The target was a PAS domain-containing protein from Clostridium perfringens, or possibly a single domain of it. The site lay mostly on helices, where hydrophobic and polar side chains mingled, and spread onto neighbouring loops and strands.

Target sequence: MGTDLGEKINLEKLLDNFPFEIWIKNTEGKYIYVNKFTIKNLGLPKKEIIVKTDFEIRKTEIANNCYLSDKEVLINNKCIYNEEVILNGDYYESFAVYKFPISLDNGEYLLGGCAKEISYKKSFQKDFNNLFMKSSFEEVI

The binder was an antibody Fv, with a heavy chain (HC) and a light chain (LC).

Starting sequence: VH: QVQLQESGAEVMKPGASVKISCKATGYDFKYWFIEWMKQRPGGGLEYIGEIIPGAGITYYNEKFKGKATFTADTSSNTAYMQLSSLTSEDSAVYYCARTVFLNLYWGQGTTLTVSS VL: DIELTQSPATLSVTPGDSVSLSCRASQSTNNPIHWYQQKSHEPPRLLIKYTKTLQSGIPSRFSGSGSGTDFTLSINSVETEDFGMYFCGQFENNVWTFGGGTKLEIK

Backbone model:
């Protein structure tokens, strides 16, 4: 019945069919789980992501922004939502990022998150460079 | 196991500068934050700021801008904090800590005495 | 500009007593507080995180409570190893703020 269906559905296979990033980091900032979509977006083999931090696998500015929001989630035990804007060559990309703490039975915590691209075109006629300067969006949280 | 070893006690004159070291072992020093804390005798802790050693990114509590300067040497896994223009108000124990968001690992502390 | 005020500054007790240590924030935030213990000549260690959650390896005689601006660390039946300093801390705008501490000493 319900448990039989759950036993037939491999959780990793379910998460791999989601069209957005799903990942888990430990409290040392190291990835311990990534779904297929995350691997595709990072463009790295899974073995080069697991047990690595964002500073080891991402551009420094992006990794720093991840760290600041990770800190808020884990230190304050709260869920956060960010929209991150990245200039990628000729156009801007926006990502919706949601992060949350995962409490474990032993009193320890993990950091869970998901992310999806929500914009991929340069649709602004205004000076969009100010939005990268305004990546301090995390300062409001 | 993660360990943070700080440099020894310092006795300094007003107006001087001092550089406190924090040698890290047991983890990937380059990609993990080191926080710095101040504790006066009988007082609480004050957060000075932090550094990401490999990236050289620093964050300072506004109260310590111009007083503290962080650097790191990734070849020796050592973080440094320089305190400038010392006064008697700088006499304190200084801790480095490896933050895992709630400061699980601390150095043993460096006692600084600034005497006229 | 959050300030944390701890009281009392010193608390003298006999082993076996139950005690409560106060931490008051100057203004309410949505952020929890964390409790640290510091014994003589040692760095602080985490006791209670997220206001109420006992850190792994910390005896169950410690507990945390409170919300808003008023927070409490309780020790049920103080043991001789519990004497030392206790600090509350809060993280806001990428800055830690700590209280001035409460010294727990033997009567």
């Amino acid at each position: 019945m319900g448990t039989d269906l759950g036993e037939k559905i491999n959780l990793e296979k379910l998460l791999d069919n989601f069209p957005f990033e799903i990942w888990i980091k430990n409290t040392e900032g190291k990835y311990i789980y990534v779904n297929k979509f995350t691997i595709k977006n990072l463009g790295l083999p899974k073995k080069e992501i697991i047990v690595k931090t964002d500073f080891e696998i991402r551009k420094t500015e992006i990794a720093n922004n991840c760290y600041l929001s990770d800190k808020e989630v884990l230190i304050n035990n709260k869920c956060i939502y960010n929209e991150e804007v990245i200039l990628n060559g000729d156009y801007y990309e926006s990502f919706a990022v949601y992060k949350f703490p995962i409490s474990l039975d032993n009193g320890e915590y993990l950091l869970g998150g998901c992310a999806k691209e929500i914009s991929y075109k340069k649709s602004f006629q205004k000076d969009f460079n100010n939005l990268f300067m305004k990546s301090s969006f995390e300062e409001v949280i | 196991q993660v360990q943070l070893q700080e440099s020894g006690a310092e006795v300094m004159k007003p107006g001087a500068s001092v550089k406190i070291s924090c040698k890290a072992t047991g983890y990937d020093f380059k990609y993990w934050f080191i926080e710095w804390m101040k504790q006066r005798p009988g007082g609480g802790l004050e957060y000075i700021g932090e550094i990401i050693p490999g990236a050289g990114i620093t964050y300072y509590n506004e109260k310590f801008k111009g007083k503290a300067t962080f650097t790191a040497d990734t070849s020796s896994n050592t973080a440094y904090m320089q305190l400038s223009s010392l006064t008697s108000e700088d006499s304190a124990v200084y801790y480095c800590a490896r933050t895992v968001f709630l400061n699980l690992y601390w150095g043993q502390g460096t006692t600084l005495t600034v005497s006229s | 500009d959050i300030e944390l005020t701890q009281s009392p500054a010193t608390l003298s007790v006999t082993p076996g007593d139950s005690v409560s240590l106060s931490c008051r924030a100057s203004q309410s935030t949505n952020n929890p507080i964390h409790w640290y213990q510091q014994k003589s000549h040692e760095p602080p260690r985490l006791l209670i995180k997220y206001t109420k959650t006992l850190q792994s390896g910390i005896p169950s005689r410690f507990s945390g409570s409170g919300s808003g601006t008023d927070f409490t660390l309780s020790i049920n039946s103080v043991e001789t190893e519990d004497f030392g300093m206790y600090f509350c801390g809060q993280f806001e705008n990428n800055v830690w703020t700590f209280g001035g501490g409460t010294k727990l000493e033997i009567k």

Each chain is numbered sequentially, and residues without an HC or LC label belong to the target. All structures and binding effects described here were computed, not measured. Each design was compared with the parent sequence, meaning the best one up to that point.

The first design put histidine in place of LC Asn31 and tryptophan in place of LC Thr53, which was predicted to hurt binding. The asparagine had rested against Asn76 and hydrogen bonded to Lys78. Histidine hydrogen bonded to both, while neither side chain at LC 53 held a steady contact. Some distance away, HC Phe101 lost its packing on Ile75, so an added hydrogen bond did not guarantee a better interface.

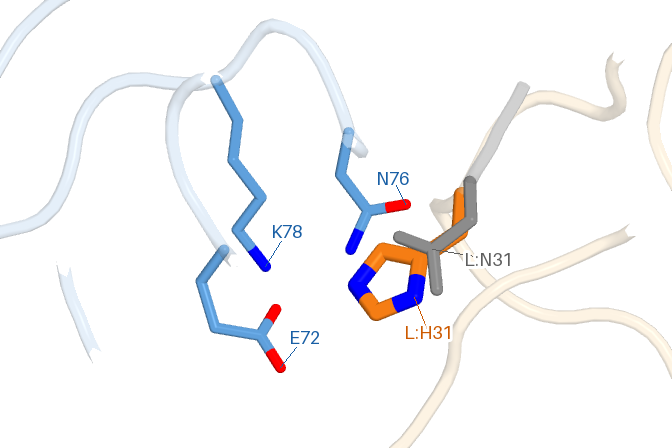
Histidine in place of LC Asn31 near Glu72, Asn76 and Lys78, with the old side chain gray, the new one orange and target residues blue. Throughout, dashed lines are the polar contacts of just the one model drawn; the text counts only contacts that most of the models share.

With tryptophan in place of HC Tyr31 and aspartate in place of LC Pro32, the binder was expected to grip far more loosely. Tryptophan kept the tyrosine's contacts with Phe55 and Glu56 and reached Thr53. Aspartate, however, gave up the proline's packing on Asn76 and only grazed Lys78. The antibody shifted, breaking the salt bridge between HC Arg98 and Glu28.

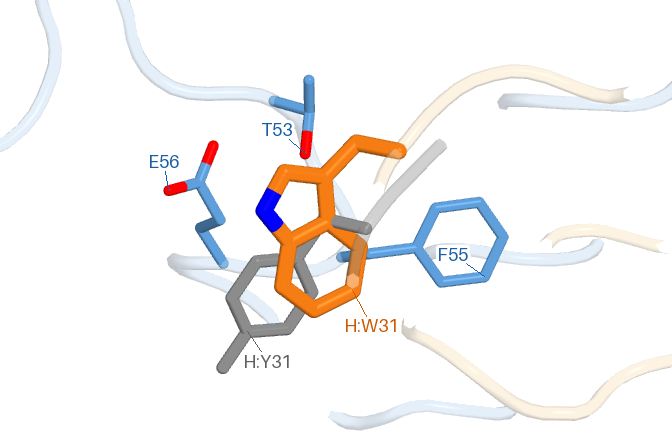
Tryptophan in place of HC Tyr31, beside Thr53, Phe55 and Glu56.

For aspartate in place of HC Phe101 together with phenylalanine in place of LC Pro32, predicted binding was much lower. HC Phe101, in CDR-H3, had lain against Thr27, Asp70, Lys71, Leu74 and Ile75. No reliable pose emerged for the variant, so its contacts could not be read. A carboxylate among hydrophobic side chains and near Asp70 was plausibly costly, though the LC change may also have contributed.

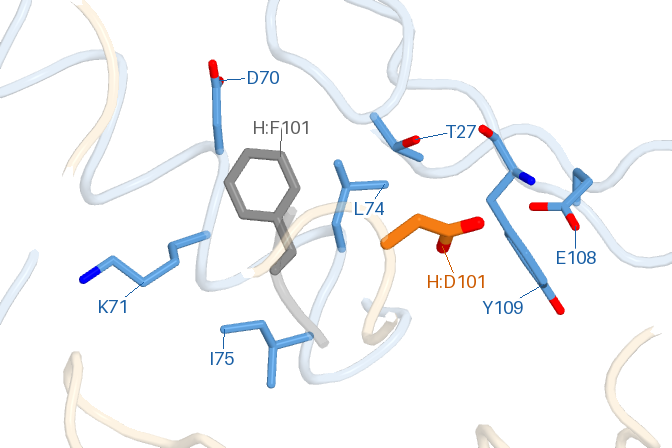
Aspartate in place of HC Phe101, laid onto the parent's pose near Thr27, Asp70, Lys71, Leu74 and Ile75.

Binding was modelled for tryptophan in place of LC Pro32 and valine in place of LC Asn94, which hurt it badly. Where proline had touched Asn76, tryptophan spread from Leu74 to Asn77 and onto Tyr109. Valine lost the asparagine's hydrogen bond to Lys71 and formed a backbone hydrogen bond to Glu72. Again the pose moved and HC Arg98 parted from Glu28, suggesting that the large ring fitted only by displacing the antibody.

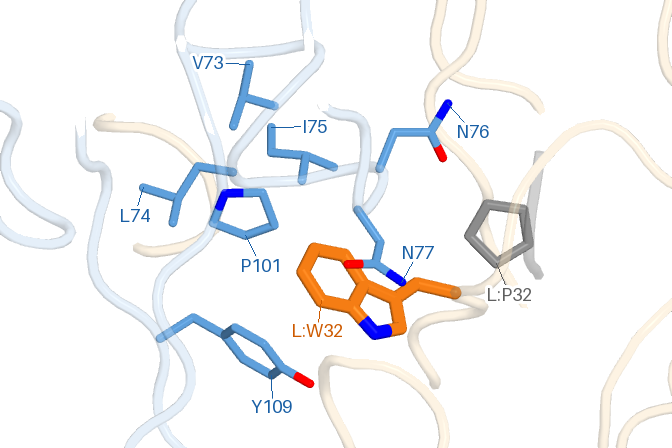
Tryptophan in place of LC Pro32, with Leu74, Ile75, Asn76, Asn77 and Tyr109.

Once arginine stood in place of HC Asp28 and tyrosine in place of LC Phe91, the predicted grip was about as tight as the parent's. Arginine turned a like-charge encounter with Glu56 into a salt bridge. Tyrosine kept the packing on Lys71 and Ile75 and added a hydrogen bond to Lys71, but LC Asn94 lost its own bond to that lysine. The gains may have been offset, and the starting sequence remained the parent.

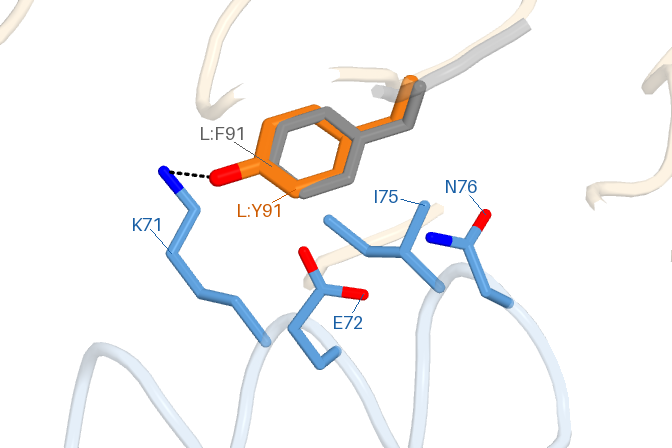
Tyrosine in place of LC Phe91, among Lys71, Glu72, Ile75 and Asn76.

For leucine in place of HC Ile52 and methionine in place of HC Phe101, computed binding was higher. Leucine packed on Phe55 as isoleucine had. Methionine held Lys71 and Leu74, a smaller footprint than the ring's, while HC Trp32 gained Lys30 and HC Glu50 settled against Tyr67. A flexible hydrophobic chain may have let its neighbours seat better, although neither change was tested alone. Both were carried forward in the new parent sequence.

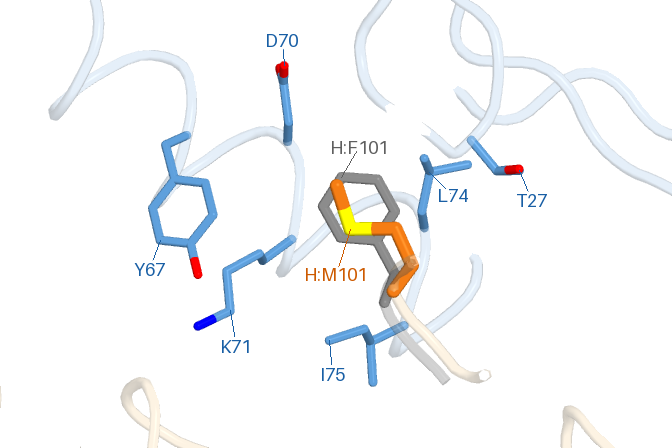
Methionine in place of HC Phe101, with Thr27, Asp70, Lys71, Leu74 and Ile75.

The next design had phenylalanine in place of HC Trp32 and proline in place of HC Val100, which helped predicted binding. The smaller aromatic ring kept Lys30 and Thr53 but released Glu28. Proline touched both Thr27 and Glu28, where valine in the parent had touched only Glu28, and HC Met101 now reached Ile75. Proline restricts the backbone and may have steadied CDR-H3. This pair also joined the parent sequence.

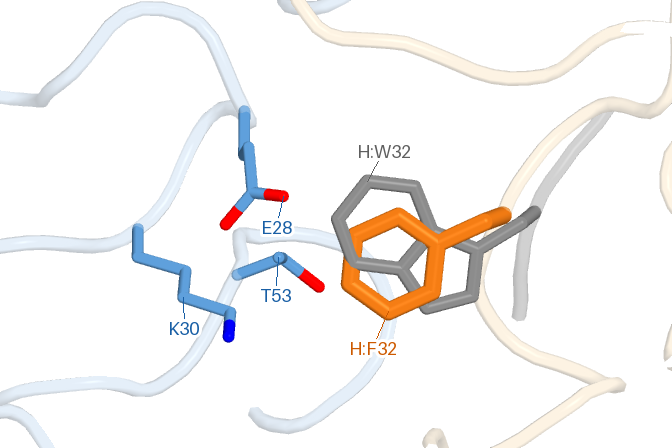
Phenylalanine in place of HC Trp32, near Glu28, Lys30 and Thr53.

With tryptophan in place of HC Leu52 and histidine in place of LC Phe91, the modelled grip was looser. Tryptophan extended beyond Phe55 to Thr60, Ala63 and Asn64. Histidine retained Ile75 and the backbone hydrogen bond to Asn76 but no longer packed on Lys71. Either crowding at HC 52 or the smaller, more polar ring at LC 91 could have been responsible.

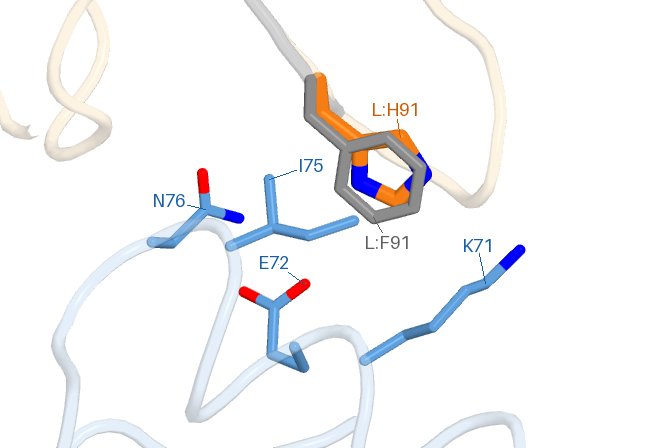
Histidine in place of LC Phe91, beside Lys71, Glu72, Ile75 and Asn76.

For isoleucine in place of HC Tyr59 and aspartate in place of HC Arg98, predicted binding fell sharply. The tyrosine had hydrogen bonded to Asn64 and packed on Leu68, whereas isoleucine, shorter and without a hydroxyl, merely brushed Tyr67 and Leu68. Aspartate could not replace the arginine's salt bridge to the acidic Glu28 and found no steady partner. Polar anchors were thus removed from separate parts of the site.

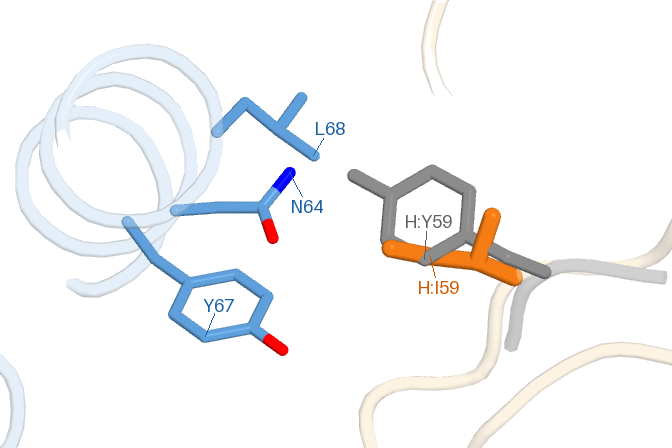
Isoleucine in place of HC Tyr59, near Asn64, Tyr67 and Leu68.

Binding was computed for aspartate in place of HC Phe33 and phenylalanine in place of LC Tyr50, which weakened it greatly. Aspartate gained a hydrogen bond to Tyr67 and a salt bridge to Lys71, but the old ring's contact with Phe55 vanished, as did HC Glu50's hydrogen bond to Tyr67. At LC 50, removing the hydroxyl removed the bond to the Leu74 backbone. The new polar contacts apparently did not repay these losses.

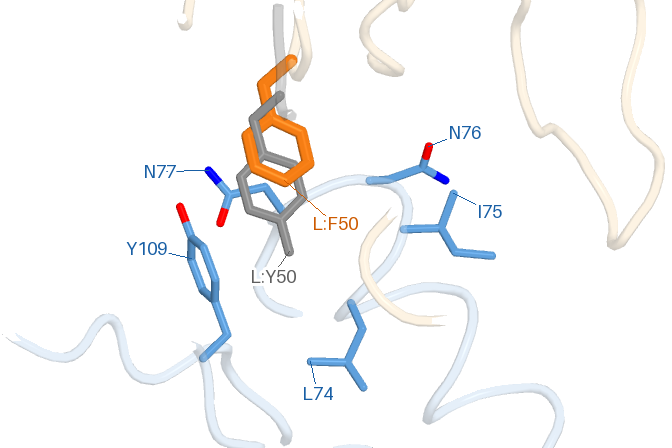
Phenylalanine in place of LC Tyr50, with Leu74, Asn76, Asn77 and Tyr109.

Given arginine in place of HC Leu52 and threonine in place of LC Asn31, the binder was predicted to hold on more loosely. Arginine still packed on Phe55 but brought a charge that found no salt bridge on the target. Threonine scarcely reached Asn76, against which asparagine had packed. HC Pro100 also came away from Thr27 and Glu28.

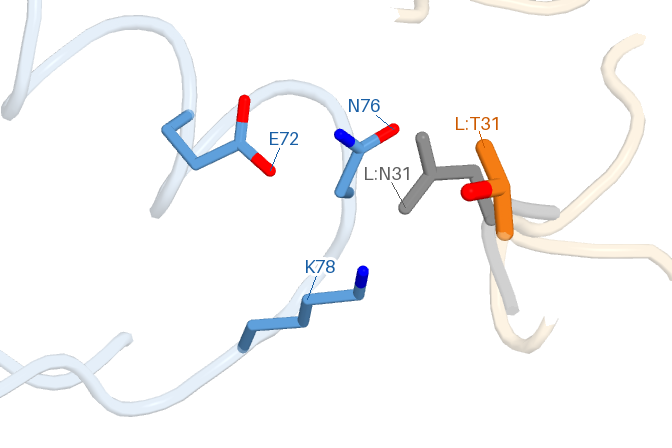
Threonine in place of LC Asn31, near Glu72, Asn76 and Lys78.

For serine in place of HC Pro100 and tryptophan in place of LC Phe91, modelled binding was steady. Serine kept only faint contact with Thr27 and Glu28. Tryptophan preserved the phenylalanine's contacts and added a hydrogen bond to Glu72. HC Glu35 gained a salt bridge to Lys71, while LC Asn94 lost its bond there and HC Met101 left Ile75. Gains and losses may have cancelled, and the parent sequence was retained.

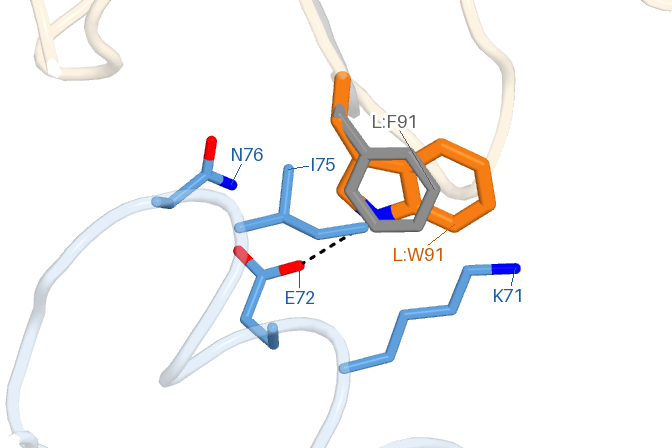
Tryptophan in place of LC Phe91, among Lys71, Glu72, Ile75 and Asn76.

Another design placed methionine in place of HC Tyr31 and isoleucine in place of HC Pro100, which hurt predicted binding. Methionine met Phe55 and Glu56 as tyrosine had, though without a flat aromatic face. Isoleucine touched Glu28 but not Thr27, and HC Met101 again lost Ile75. This resembled the earlier arrangement with valine, hinting that branched side chains suited HC 100 less well.

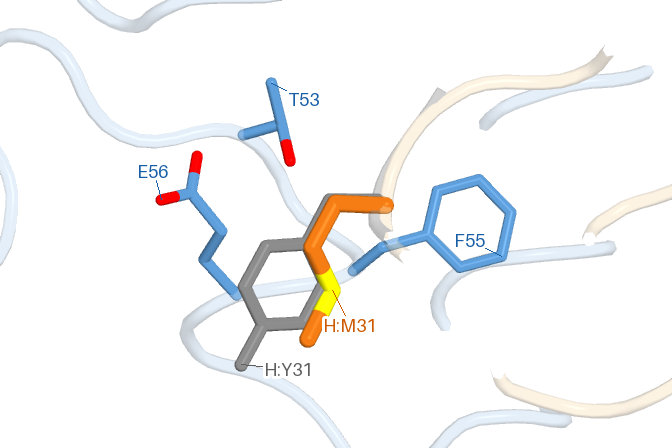
Methionine in place of HC Tyr31, beside Thr53, Phe55 and Glu56.

With asparagine in place of HC Tyr105 and histidine in place of LC Ser56, the expected grip was much the same as the parent's. The tyrosine had only skimmed Glu28, and asparagine made no steady contact. Histidine, like serine, hardly touched Asn106 and Glu108. Both positions lay at the rim, which probably explained the indifference, and neither change was kept.

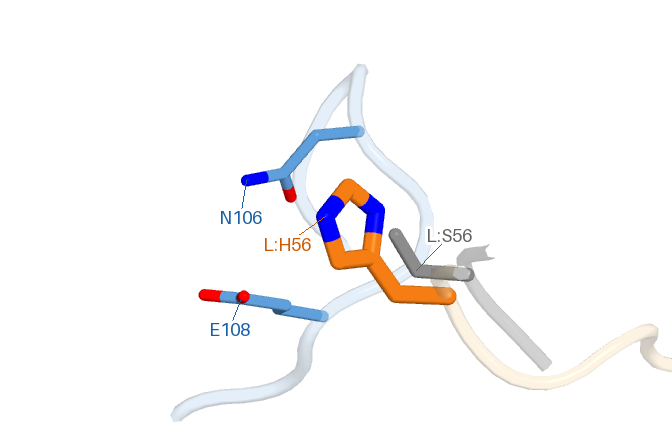
Histidine in place of LC Ser56, near Asn106 and Glu108.

For alanine in place of HC Phe33 and phenylalanine in place of HC Leu102, computed binding was lower. Alanine still touched Tyr67 but could not span to Phe55. The new ring at HC 102 packed on Ile75 as leucine had, without finding another partner. Like the aspartate design, this suggested that a ring at HC 33 was useful for bridging the target's aromatic side chains.

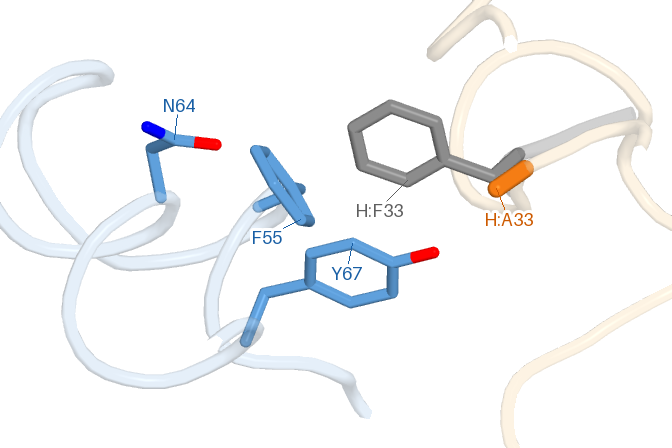
Alanine in place of HC Phe33, with Phe55, Asn64 and Tyr67.

Binding was predicted for tyrosine in place of HC Arg98 and leucine in place of LC Pro32, which reduced it severely. Tyrosine offered Glu28 a neutral hydrogen bond instead of a salt bridge. Leucine lost the proline's packing and made only glancing contact with Asn76 and Asn77, and HC Met101 slipped off Lys71. Both positions had already featured in large losses, so either change might have dominated.

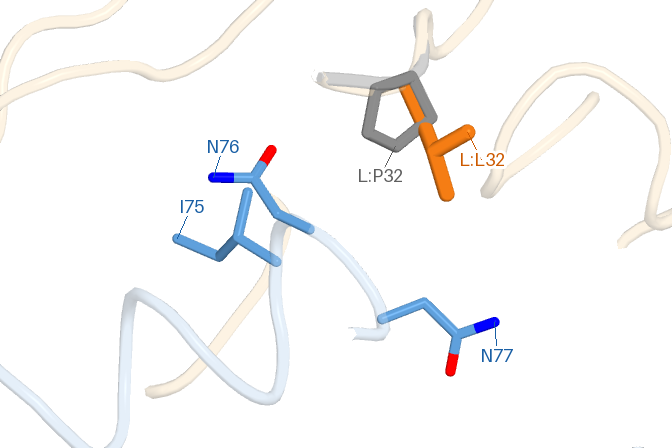
Leucine in place of LC Pro32, near Ile75, Asn76 and Asn77.

Once arginine stood in place of HC Ile57 and tyrosine in place of LC His34, the modelled grip was far looser. Arginine kept the packing on Asn64 and added a hydrogen bond, but HC Tyr59 lost its bond to that residue. Tyrosine kept the hydrogen bond to the Ile75 backbone and added packing. HC Glu50 stopped packing on Tyr67 and HC Pro100 left Thr27. The larger side chains may have disturbed their neighbours, though the contacts did not explain so large a drop.

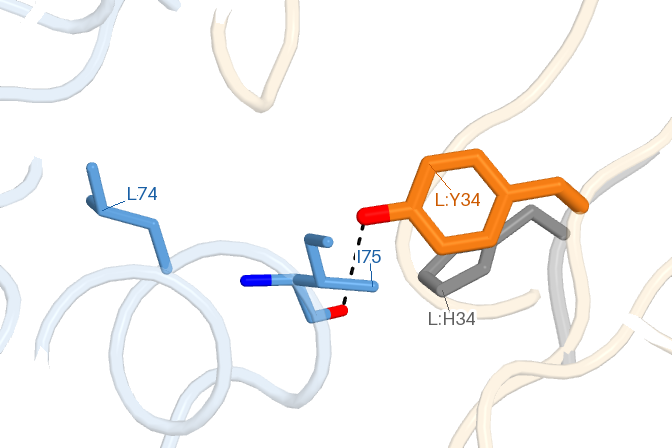
Tyrosine in place of LC His34, beside Leu74 and Ile75.

The best design overall was therefore the seventh, carrying HC Phe32, Leu52, Pro100 and Met101 with an unchanged LC. It was predicted to bind better than the starting antibody, with a confidently modelled interface that included a backbone-to-backbone hydrogen bond between HC Met101 and Thr27.

Final sequence: VH: QVQLQESGAEVMKPGASVKISCKATGYDFKYFFIEWMKQRPGGGLEYIGEILPGAGITYYNEKFKGKATFTADTSSNTAYMQLSSLTSEDSAVYYCARTPMLNLYWGQGTTLTVSS VL: DIELTQSPATLSVTPGDSVSLSCRASQSTNNPIHWYQQKSHEPPRLLIKYTKTLQSGIPSRFSGSGSGTDFTLSINSVETEDFGMYFCGQFENNVWTFGGGTKLEIK

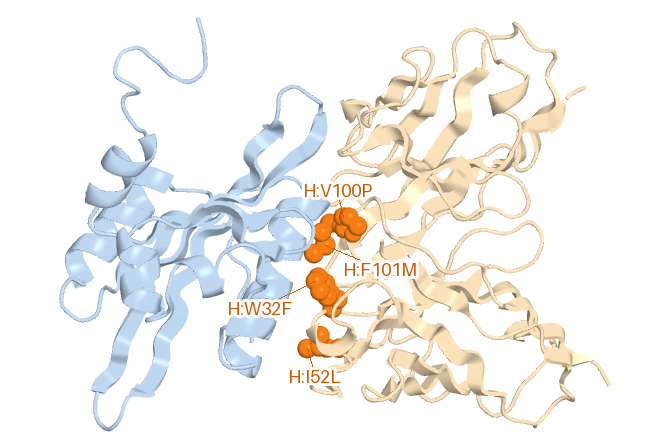
The whole final complex, with the target pale blue, the binder pale orange and side chains that differ from the start as orange spheres.

Because changes came in pairs, preferences at single positions remained inferences. The predictions favored hydrophobic cover around Lys71, Leu74 and Ile75, supplied by methionine at HC 101, leucine at HC 102, LC Trp96 and an aromatic ring at LC 91, where tyrosine and tryptophan also appeared tolerated. Around Phe55 and Tyr67 they favored HC Tyr31, HC Phe33 and a modest aliphatic side chain at HC 52. The compact HC Phe32 and Pro100 suited the neighbouring loops and strand.

The favored polar anchors were HC Arg98 for Glu28, HC Glu50 for Tyr67 and Lys71, HC Tyr59 for Asn64, and LC Tyr50 and His34 for the backbone of Leu74 and Ile75. Beside Asn76, the predictions preferred LC Asn31 and especially LC Pro32, since every design that replaced this proline did far worse. They argued against putting acidic side chains into hydrophobic positions, giving up the positive charge opposite Glu28, and adding bulk or hydrogen bonds at the expense of existing contacts.